# Fitting a helical minibinder to a bacterial chaperone

The site on this bacterial type III secretion system chaperone poses a mixed chemical problem. Its strands and loops carry acidic side chains and arginines right beside valines and aromatic rings. A binder has to cover the nonpolar surface while compensating the polar groups for the water they lose.

Target sequence: MTVEALERALTAAGFSGVEQVDGVVYARLTAADGEFTARPLGQGCELALCRSVRAADWQMAEWALHHPDAPLDLWQGETRLRLVVMPDGAALARWAALAEAFVLASTRWRKGQRDRGEGW

Starting minibinder: SPMEILDEEEPNLHRAYYQARSFLRRLAERDGDPGAERMLKELKEDYRARMAVIRELMAEVARQ

In silico complex, binder last:
Amino acid sequence: MTVEALERALTAAGFSGVEQVDGVVYARLTAADGEFTARPLGQGCELALCRSVRAADWQMAEWALHHPDAPLDLWQGETRLRLVVMPDGAALARWAALAEAFVLASTRWRKGQRDRGEGW
Amino acid sequence: SPMEILDEEEPNLHRAYYQARSFLRRLAERDGDPGAERMLKELKEDYRARMAVIRELMAEVARQ
């Protein structure tokens, strides 16, 4: 698919801040604070969202147990969520929910790392 | 080889751009920092220029 078609699909799905830069589409979640990329991949696309936190192995394993089709990896010291889909409305709605869950979980992981040793 | 080096540099440059862009977007939107919008524009222009150079170098290596 073309990057222009992908840009239109993400706009139609209701993501905000949709912008193509150098063949990659950037977009933001609406219900969480996260920016993701979308790249054409054959007839579909690859969706990716990175968070500035290094997930522990057990956190990545627990995530994979609940989301076996979208396991996490480490990308230059950050944690990355990836999903390859045909970007229809149902798949993009699923991505939004998945990515929002990841932003929430990774925010808790980062907060836990900062709060080490606090009594509360 | 030159092509292996360039193949590695392209995704590294993209990762750096995505990380910096994401940080600056948060500053611009959440904190209302007007300097962040200017830096986003400058970052995008620099990224496009650097990617164009990498791609031109890859094309030159491929002709050899």
């Amino acid at each position: 698919m073309t990057v222009e078609a992908l840009e239109r699909a993400l706009t139609a799905a209701g993501f905000s801040g949709v912008e193509q830069v150098d063949g990659v589409v950037y977009a933001r979640l609406t219900a969480a604070d996260g920016e993701f990329t979308a790249r054409p991949l054959g007839q579909g696309c690859e969706l990716a969202l990175c968070r500035s936190v290094r997930a522990a192995d057990w956190q990545m394993a627990e995530w994979a147990l609940h989301h076996p089709d979208a396991p996490l990896d480490l990308w230059q010291g950050e944690t990355r969520l990836r999903l390859v889909v045909m970007p229809d409305g149902a798949a993009l709605a699923r991505w939004a929910a998945l990515a929002e869950a990841f932003v929430l979980a990774s925010t808790r992981w980062r907060k836990g790392q900062r709060d080490r040793g606090e009594g509360w | 080889s030159p092509m292996e080096i360039l193949d590695e540099e392209e995704p590294n440059l993209h990762r750096a751009y995505y990380q910096a862009r994401s940080f600056l977007r948060r500053l611009a939107e959440r904190d209302g920092d007007p300097g962040a919008e200017r830096m986003l524009k400058e970052l995008k222009e620099d990224y496009r220029a650097r990617m164009a150079v990498i791609r031109e170098l890859m094309a030159e290596v491929a002709r050899q």

All structures and outcomes here come from computation, not measurement. Each candidate is made from the baseline, meaning the best design so far, and substitutions are always in the binder.

## 1. Gln19Asn, Lys44Leu and Arg55Lys

Binder Gln19, on helix 1, hydrogen-bonds to target Glu78. On helix 2, Lys44 pairs with target Glu19 and rests against Val21, while Arg55 pairs with target Asp22. Given these substitutions, predicted binding drops.

Asn19 keeps the hydrogen bond and Leu44 the packing, but both salt bridges disappear. Binder Arg48 takes over target Asp22, apparently without making up the loss.

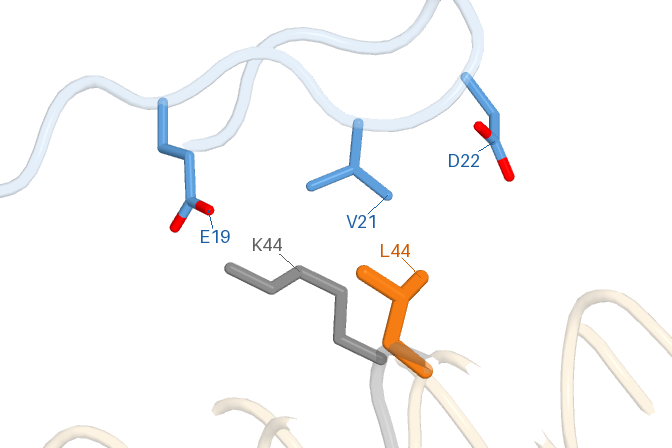
Lys44Leu near target Glu19, Val21 and Asp22, with the old side chain gray, the new one orange and the target's residues blue. These views use one predicted model apiece and draw its polar contacts as dashes; a bond that most other predictions lack is treated as absent in the text.

## 2. Arg15Ser, Glu29Gln and Arg48Pro

Binder Arg15 lies against target Trp75 and Gln76, Glu29 pairs with target Arg28, and Arg48 grazes target Gln20 and Val21. The predicted interaction suffers badly.

No reliable binding arrangement emerges. Proline may disrupt helix 2, though the other substitutions could also contribute.

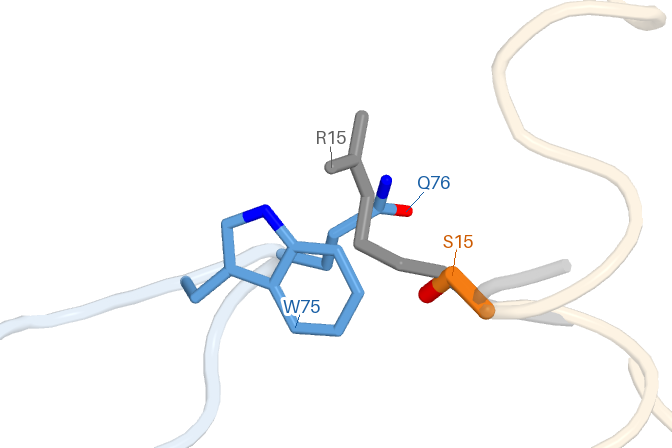
Arg15Ser beside target Trp75 and Gln76.

## 3. Arg15His

Here only Arg15 changes, at its contact with target Trp75 and Gln76. The variant is predicted to outperform the baseline, and replaces it.

His15 keeps both contacts, reaches target Cys50 and hydrogen-bonds to Glu78. A compact ring that can both pack and donate a hydrogen bond seems to suit this partly aromatic, partly acidic spot.

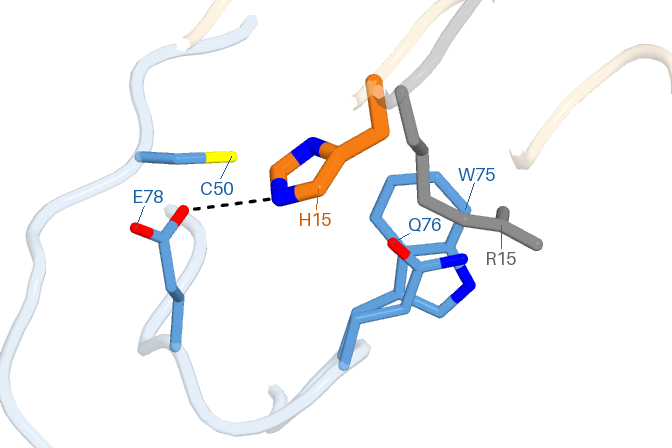
Arg15His among target Cys50, Trp75, Gln76 and Glu78.

## 4. Tyr18Ser

Serine replaces binder Tyr18, which nestles among target Tyr26, Glu35, Thr37 and Cys50 and hydrogen-bonds to the backbone of Glu35 and Cys50. The modelled grip loosens greatly.

Ser18 makes only a hydrogen bond to target Tyr26. It retains a hydroxyl, but presumably lacks the bulk to cover the strands and the reach to engage their backbone.

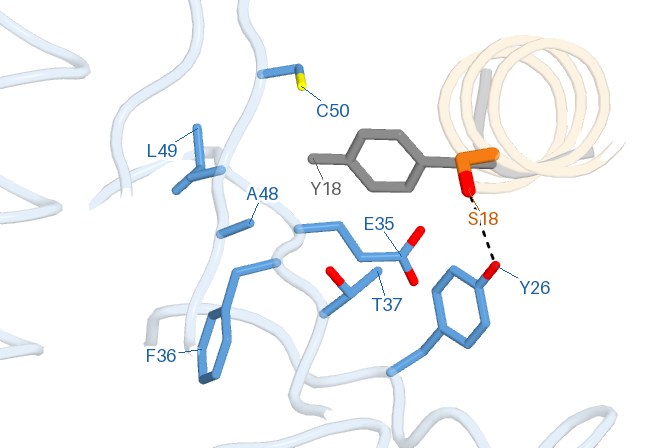
Tyr18Ser with target Tyr26, Glu35, Thr37 and Cys50.

## 5. His15Asp, Arg21Tyr and Glu29Lys

Binder His15 bonds to target Glu78, Arg21 bridges target Glu19 and Glu35, and Glu29 pairs with target Arg28. Introducing these substitutions sharply lowers predicted affinity.

The binder cannot be placed with confidence. Each change removes an attraction or puts like charges together, so electrostatics is a plausible cause.

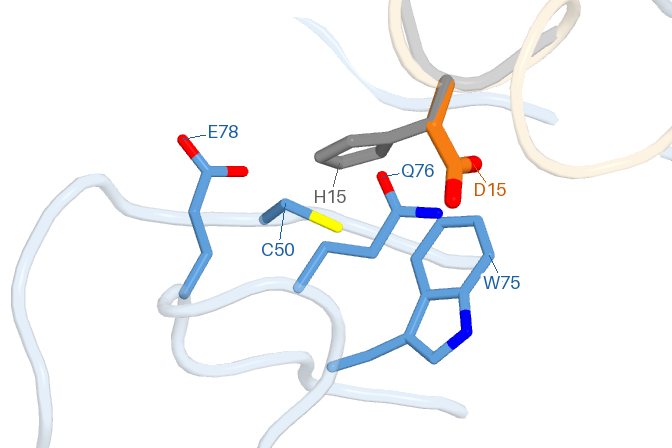
His15Asp, overlaid on the earlier pose, near target Cys50, Trp75, Gln76 and Glu78.

## 6. Ser22Arg

Binder Ser22 hydrogen-bonds to target Glu35. With arginine here, predicted binding rises, and Arg22 joins His15 in the baseline.

Arg22 lies along target Cys50, hydrogen-bonds to its backbone and forms a salt bridge with Glu78. The added reach and charge appear to outweigh the loss of serine's bond and of binder Gln19's bond to that same Glu78.

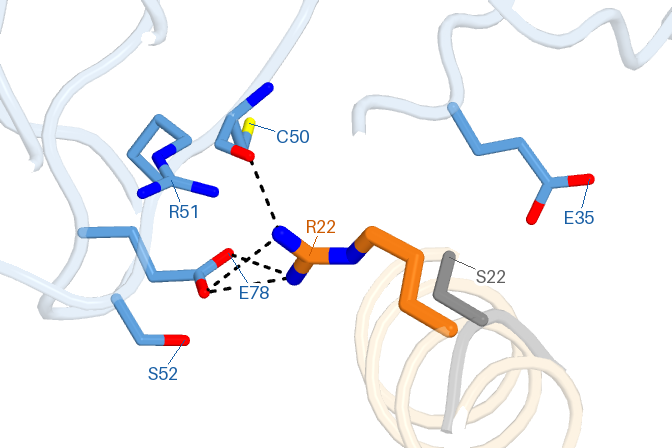
Ser22Arg with target Glu35, Cys50, Ser52 and Glu78.

## 7. Arg21Met

Binder Arg21 pairs with target Glu19 and Glu35 while leaning on Tyr26 and Glu35. With methionine, the computed interaction suffers heavily.

Met21 preserves the packing but cannot form salt bridges, so charge is probably what matters. Elsewhere, binder Tyr17 loses target Val21, and binder Arg22 gains a hydrogen bond to target Ser52.

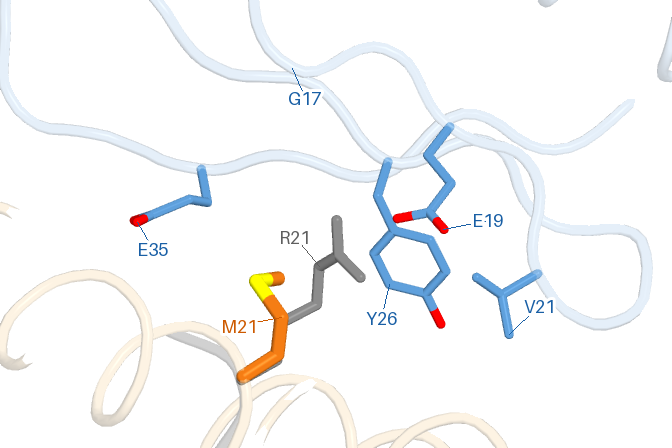
Arg21Met near target Glu19, Val21, Tyr26 and Glu35.

## 8. His15Arg

This restores arginine where His15 touches target Cys50, Trp75 and Gln76 and bonds to Glu78. The variant's predicted binding underperforms the baseline.

Arg15 stays against target Trp75 and bonds to Gln76, but misses Cys50 and Glu78. Although binder Gln19 regains its hydrogen bond, histidine still looks the better fit with Arg22 present.

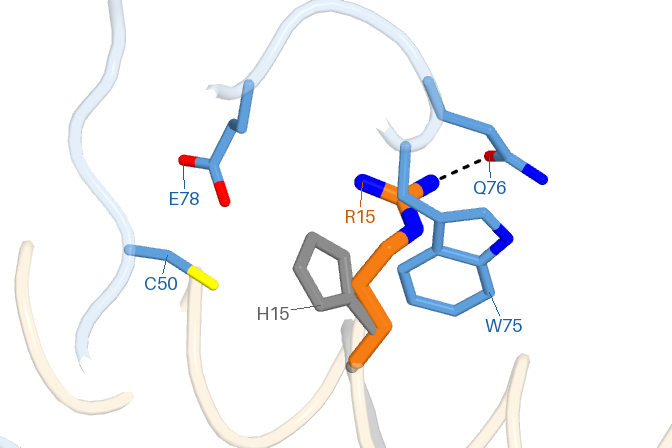
His15Arg among target Cys50, Trp75, Gln76 and Glu78.

## 9. Arg25Gln, Glu29Gln and Lys44Asn

In the baseline, binder Arg25 bridges target Glu19 and Glu35 while lying against the like-charged Arg28. Binder Glu29 pairs with that arginine, and Lys44 contacts target Glu19 and Val21. With neutral amides in their place, the predicted grip is much looser.

None of the new residues holds a stable contact, and the binder sits differently. Together, these charges probably help orient it.

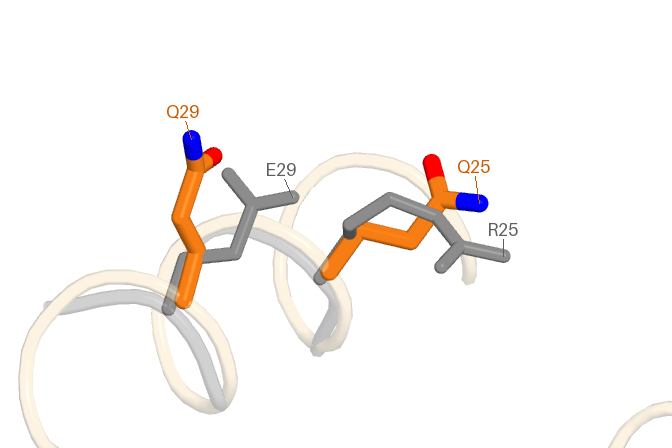
Arg25Gln and Glu29Gln, with the old binder overlaid on the new pose and no target residue close enough to draw.

## 10. His14Phe, Arg21Glu and Arg22Tyr

Binder His14 hydrogen-bonds to target Tyr26 and Arg39, while the binder's Arg21 and Arg22 between them engage target Glu19, Glu35, Cys50 and Glu78. These substitutions greatly lower expected affinity.

There is no dependable complex to inspect. Removing positive charge and facing glutamates with another glutamate could explain this, but the individual effects cannot be separated.

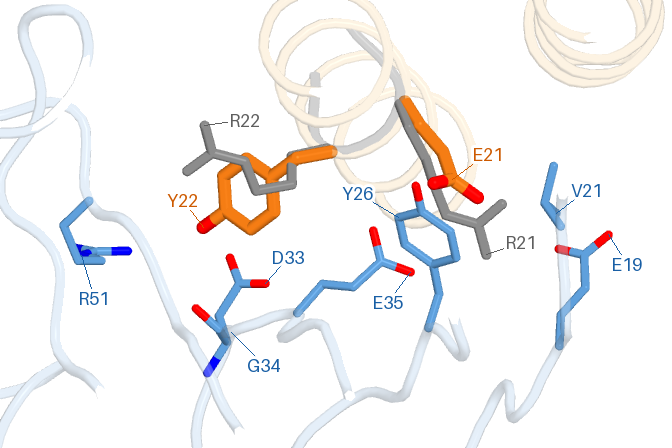
Arg21Glu and Arg22Tyr, overlaid on the earlier pose, near target Glu19, Tyr26, Asp33 and Glu35.

## 11. His14Asp, His15Ala and Arg21Phe

The binder's histidines supply hydrogen bonds to target Tyr26, Arg39 and Glu78, and its Arg21 pairs with target Glu19 and Glu35. Given these substitutions, predicted binding drops steeply.

The binder's placement is uncertain. Losing the charge at position 21 fits the result of candidate 7, though the histidine changes may add to the damage.

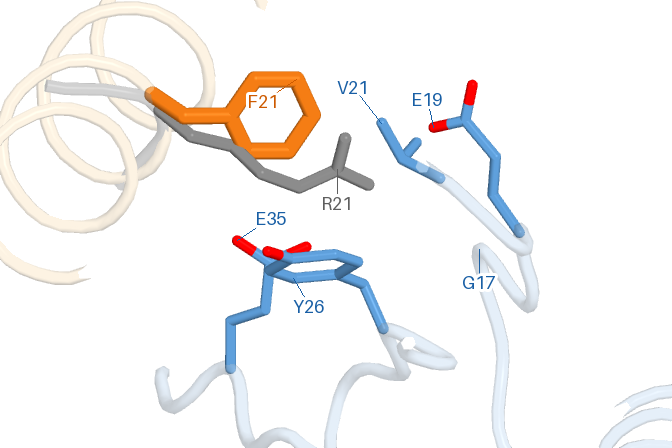
Arg21Phe, overlaid on the earlier pose, near target Glu19, Tyr26 and Glu35.

## 12. Arg26Asp

Binder Arg26 only brushes target Asp33 in the baseline. The predicted interaction is essentially unaffected by the charge reversal, which is not kept.

Asp26 puts a negative charge near target Asp33. Water may screen the repulsion at this loosely engaged position.

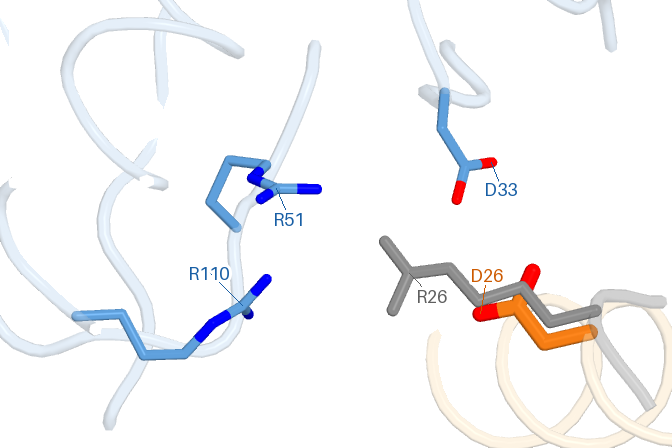
Arg26Asp near target Asp33, Arg51 and Arg110.

## 13. Glu29Phe

Binder Glu29 forms a salt bridge with target Arg28. The phenylalanine variant's computed binding parallels the baseline, so glutamate stays.

Phe29 finds no lasting partner, and binder Arg25 stops packing against target Arg28. This salt bridge seems dispensable, as solvent-exposed ones often are.

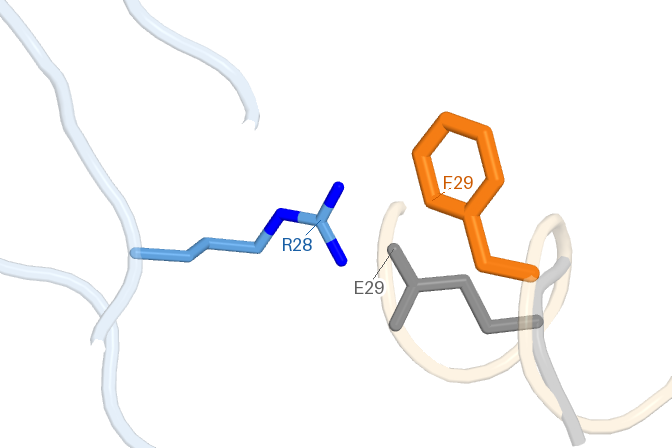
Glu29Phe beside target Arg28.

## 14. Arg26Ser

Serine replaces binder Arg26, with its faint contact to target Asp33. The modelled grip stays about as it was, and the baseline is unchanged.

Ser26 makes no persistent contact, and binder Arg25 loses touch with target Arg28. Position 26 apparently contributes little.

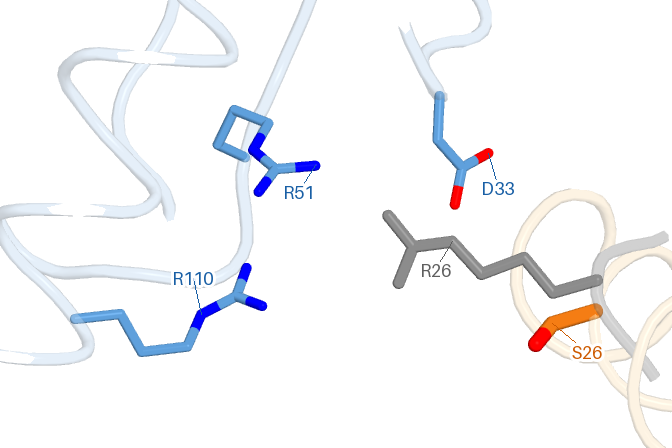
Arg26Ser near target Asp33, Arg51 and Arg110.

## 15. Arg22Gln, Arg26Met and Glu29Met

Binder Arg22 engages target Cys50 and Glu78, Arg26 skims target Asp33, and Glu29 pairs with target Arg28. Introducing these substitutions lowers predicted affinity.

Gln22 rests on target Glu35, Met29 rests on target Arg28, and Met26 has no steady partner. Binder Gln19 bonds to target Glu78 again. Since positions 26 and 29 tolerate other single changes, losing Arg22 is the likeliest cause, though it is not isolated here.

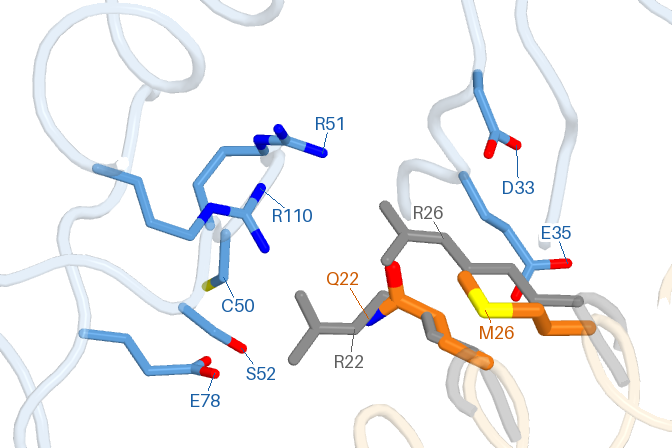
Arg22Gln and Arg26Met with target Asp33, Glu35, Cys50 and Glu78.

## 16. Arg55His

Binder Arg55 reaches from helix 2 to pair with Asp22 in a target loop. With histidine, predicted binding stays level, and arginine is retained.

His55 scarcely reaches the aspartate, suggesting that this salt bridge adds little by itself.

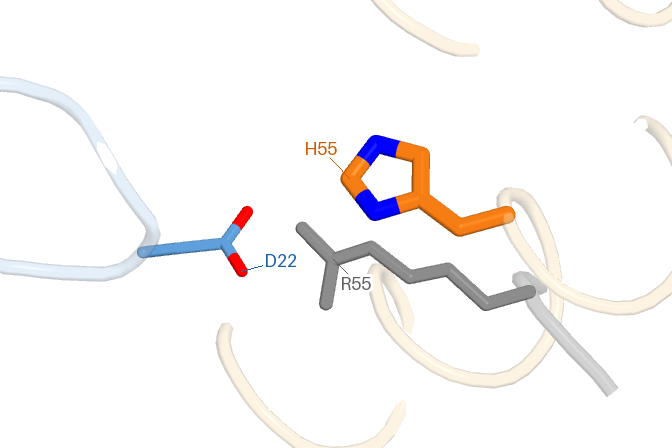
Arg55His beside target Asp22.

## 17. His14Phe, Arg26Asp and Arg30Lys

Binder His14 hydrogen-bonds to target Tyr26 and Arg39. Binder Arg30 pairs with target Asp33, which binder Arg26 only grazes. The predicted interaction benefits, and all three substitutions enter the baseline.

Phe14 settles against target Val24, Thr37, Arg39 and Trp75. Lys30 preserves the salt bridge, with Asp26 close to the same aspartate. Arg26Asp alone is neutral and Arg30Lys is conservative, so the new nonpolar packing is a plausible explanation, but no candidate tests His14Phe alone.

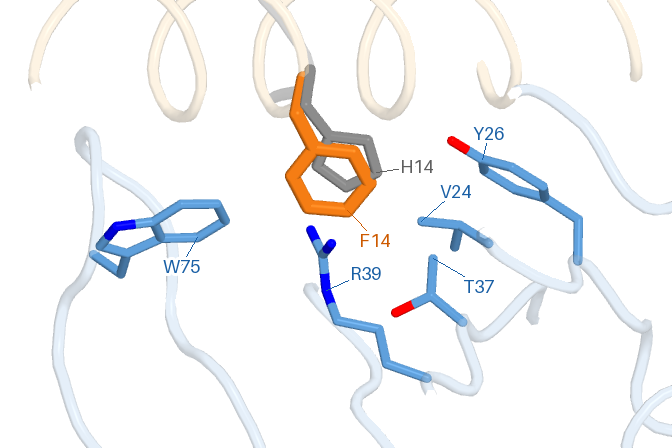
His14Phe among target Val24, Tyr26, Thr37, Arg39 and Trp75.

## 18. Tyr17Leu, Glu29Arg and Lys44Arg

Binder Tyr17 covers target Val21 and Tyr26, Glu29 pairs with target Arg28, and Lys44 contacts target Glu19 and Val21. The variant's predicted binding falls far below the baseline.

No trustworthy docked structure results, so contacts cannot settle the cause. Lost aromatic packing and repulsion from target Arg28 are both possible.

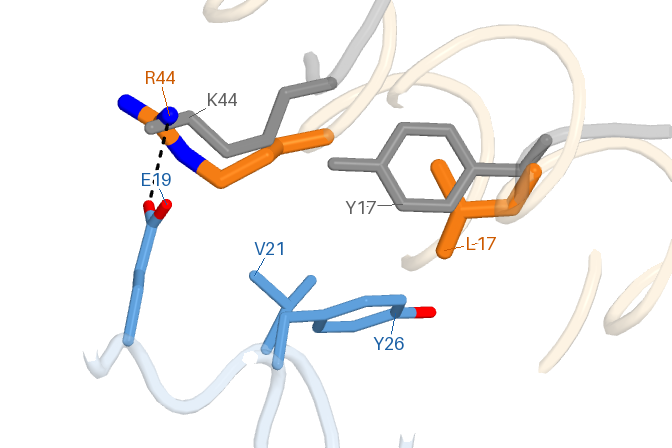
Lys44Arg and Tyr17Leu near target Glu19, Val21 and Tyr26.

## What this target wants from a binder

The best design is candidate 17, which carries His14Phe, Arg15His, Ser22Arg, Arg26Asp and Arg30Lys. It is predicted to bind far better than the start, with a confidently modelled interface.

Final sequence: SPMEILDEEEPNLFHAYYQARRFLRDLAEKDGDPGAERMLKELKEDYRARMAVIRELMAEVARQ

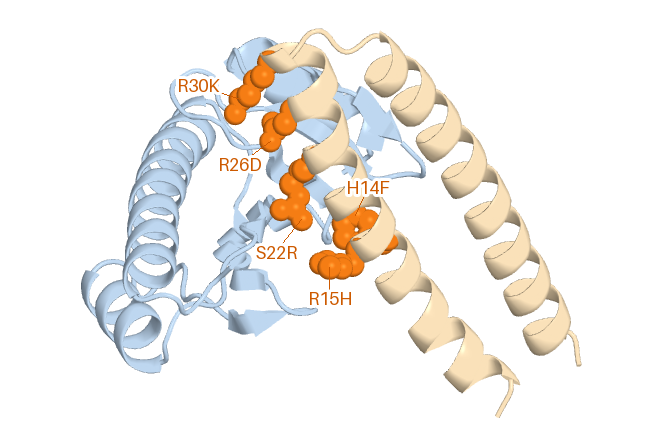
The final complex, with the target pale blue, the binder pale orange and side chains that differ from the start as orange spheres.

The predictions favor a helix that lays rings across the target's strands and reaches its glutamates with arginines. Single substitutions give the clearest support to binder Tyr18 for packing and backbone hydrogen bonds, Arg21 for pairing with target Glu19 and Glu35, and His15 and Arg22 for engaging the region around target Glu78. Combined substitutions suggest, less firmly, keeping binder Phe14 and Tyr17 over the nonpolar patches, and binder Arg25 and Lys44 near target Glu19.

Binder positions 26, 29 and 55 tolerate the single changes tried, so a modelled salt bridge is not necessarily an important one. The predictions disfavor shrinking Tyr18, removing the charge at position 21 even when packing survives, and stripping several salt bridges at once. Proline within a helix is also a risk on general grounds.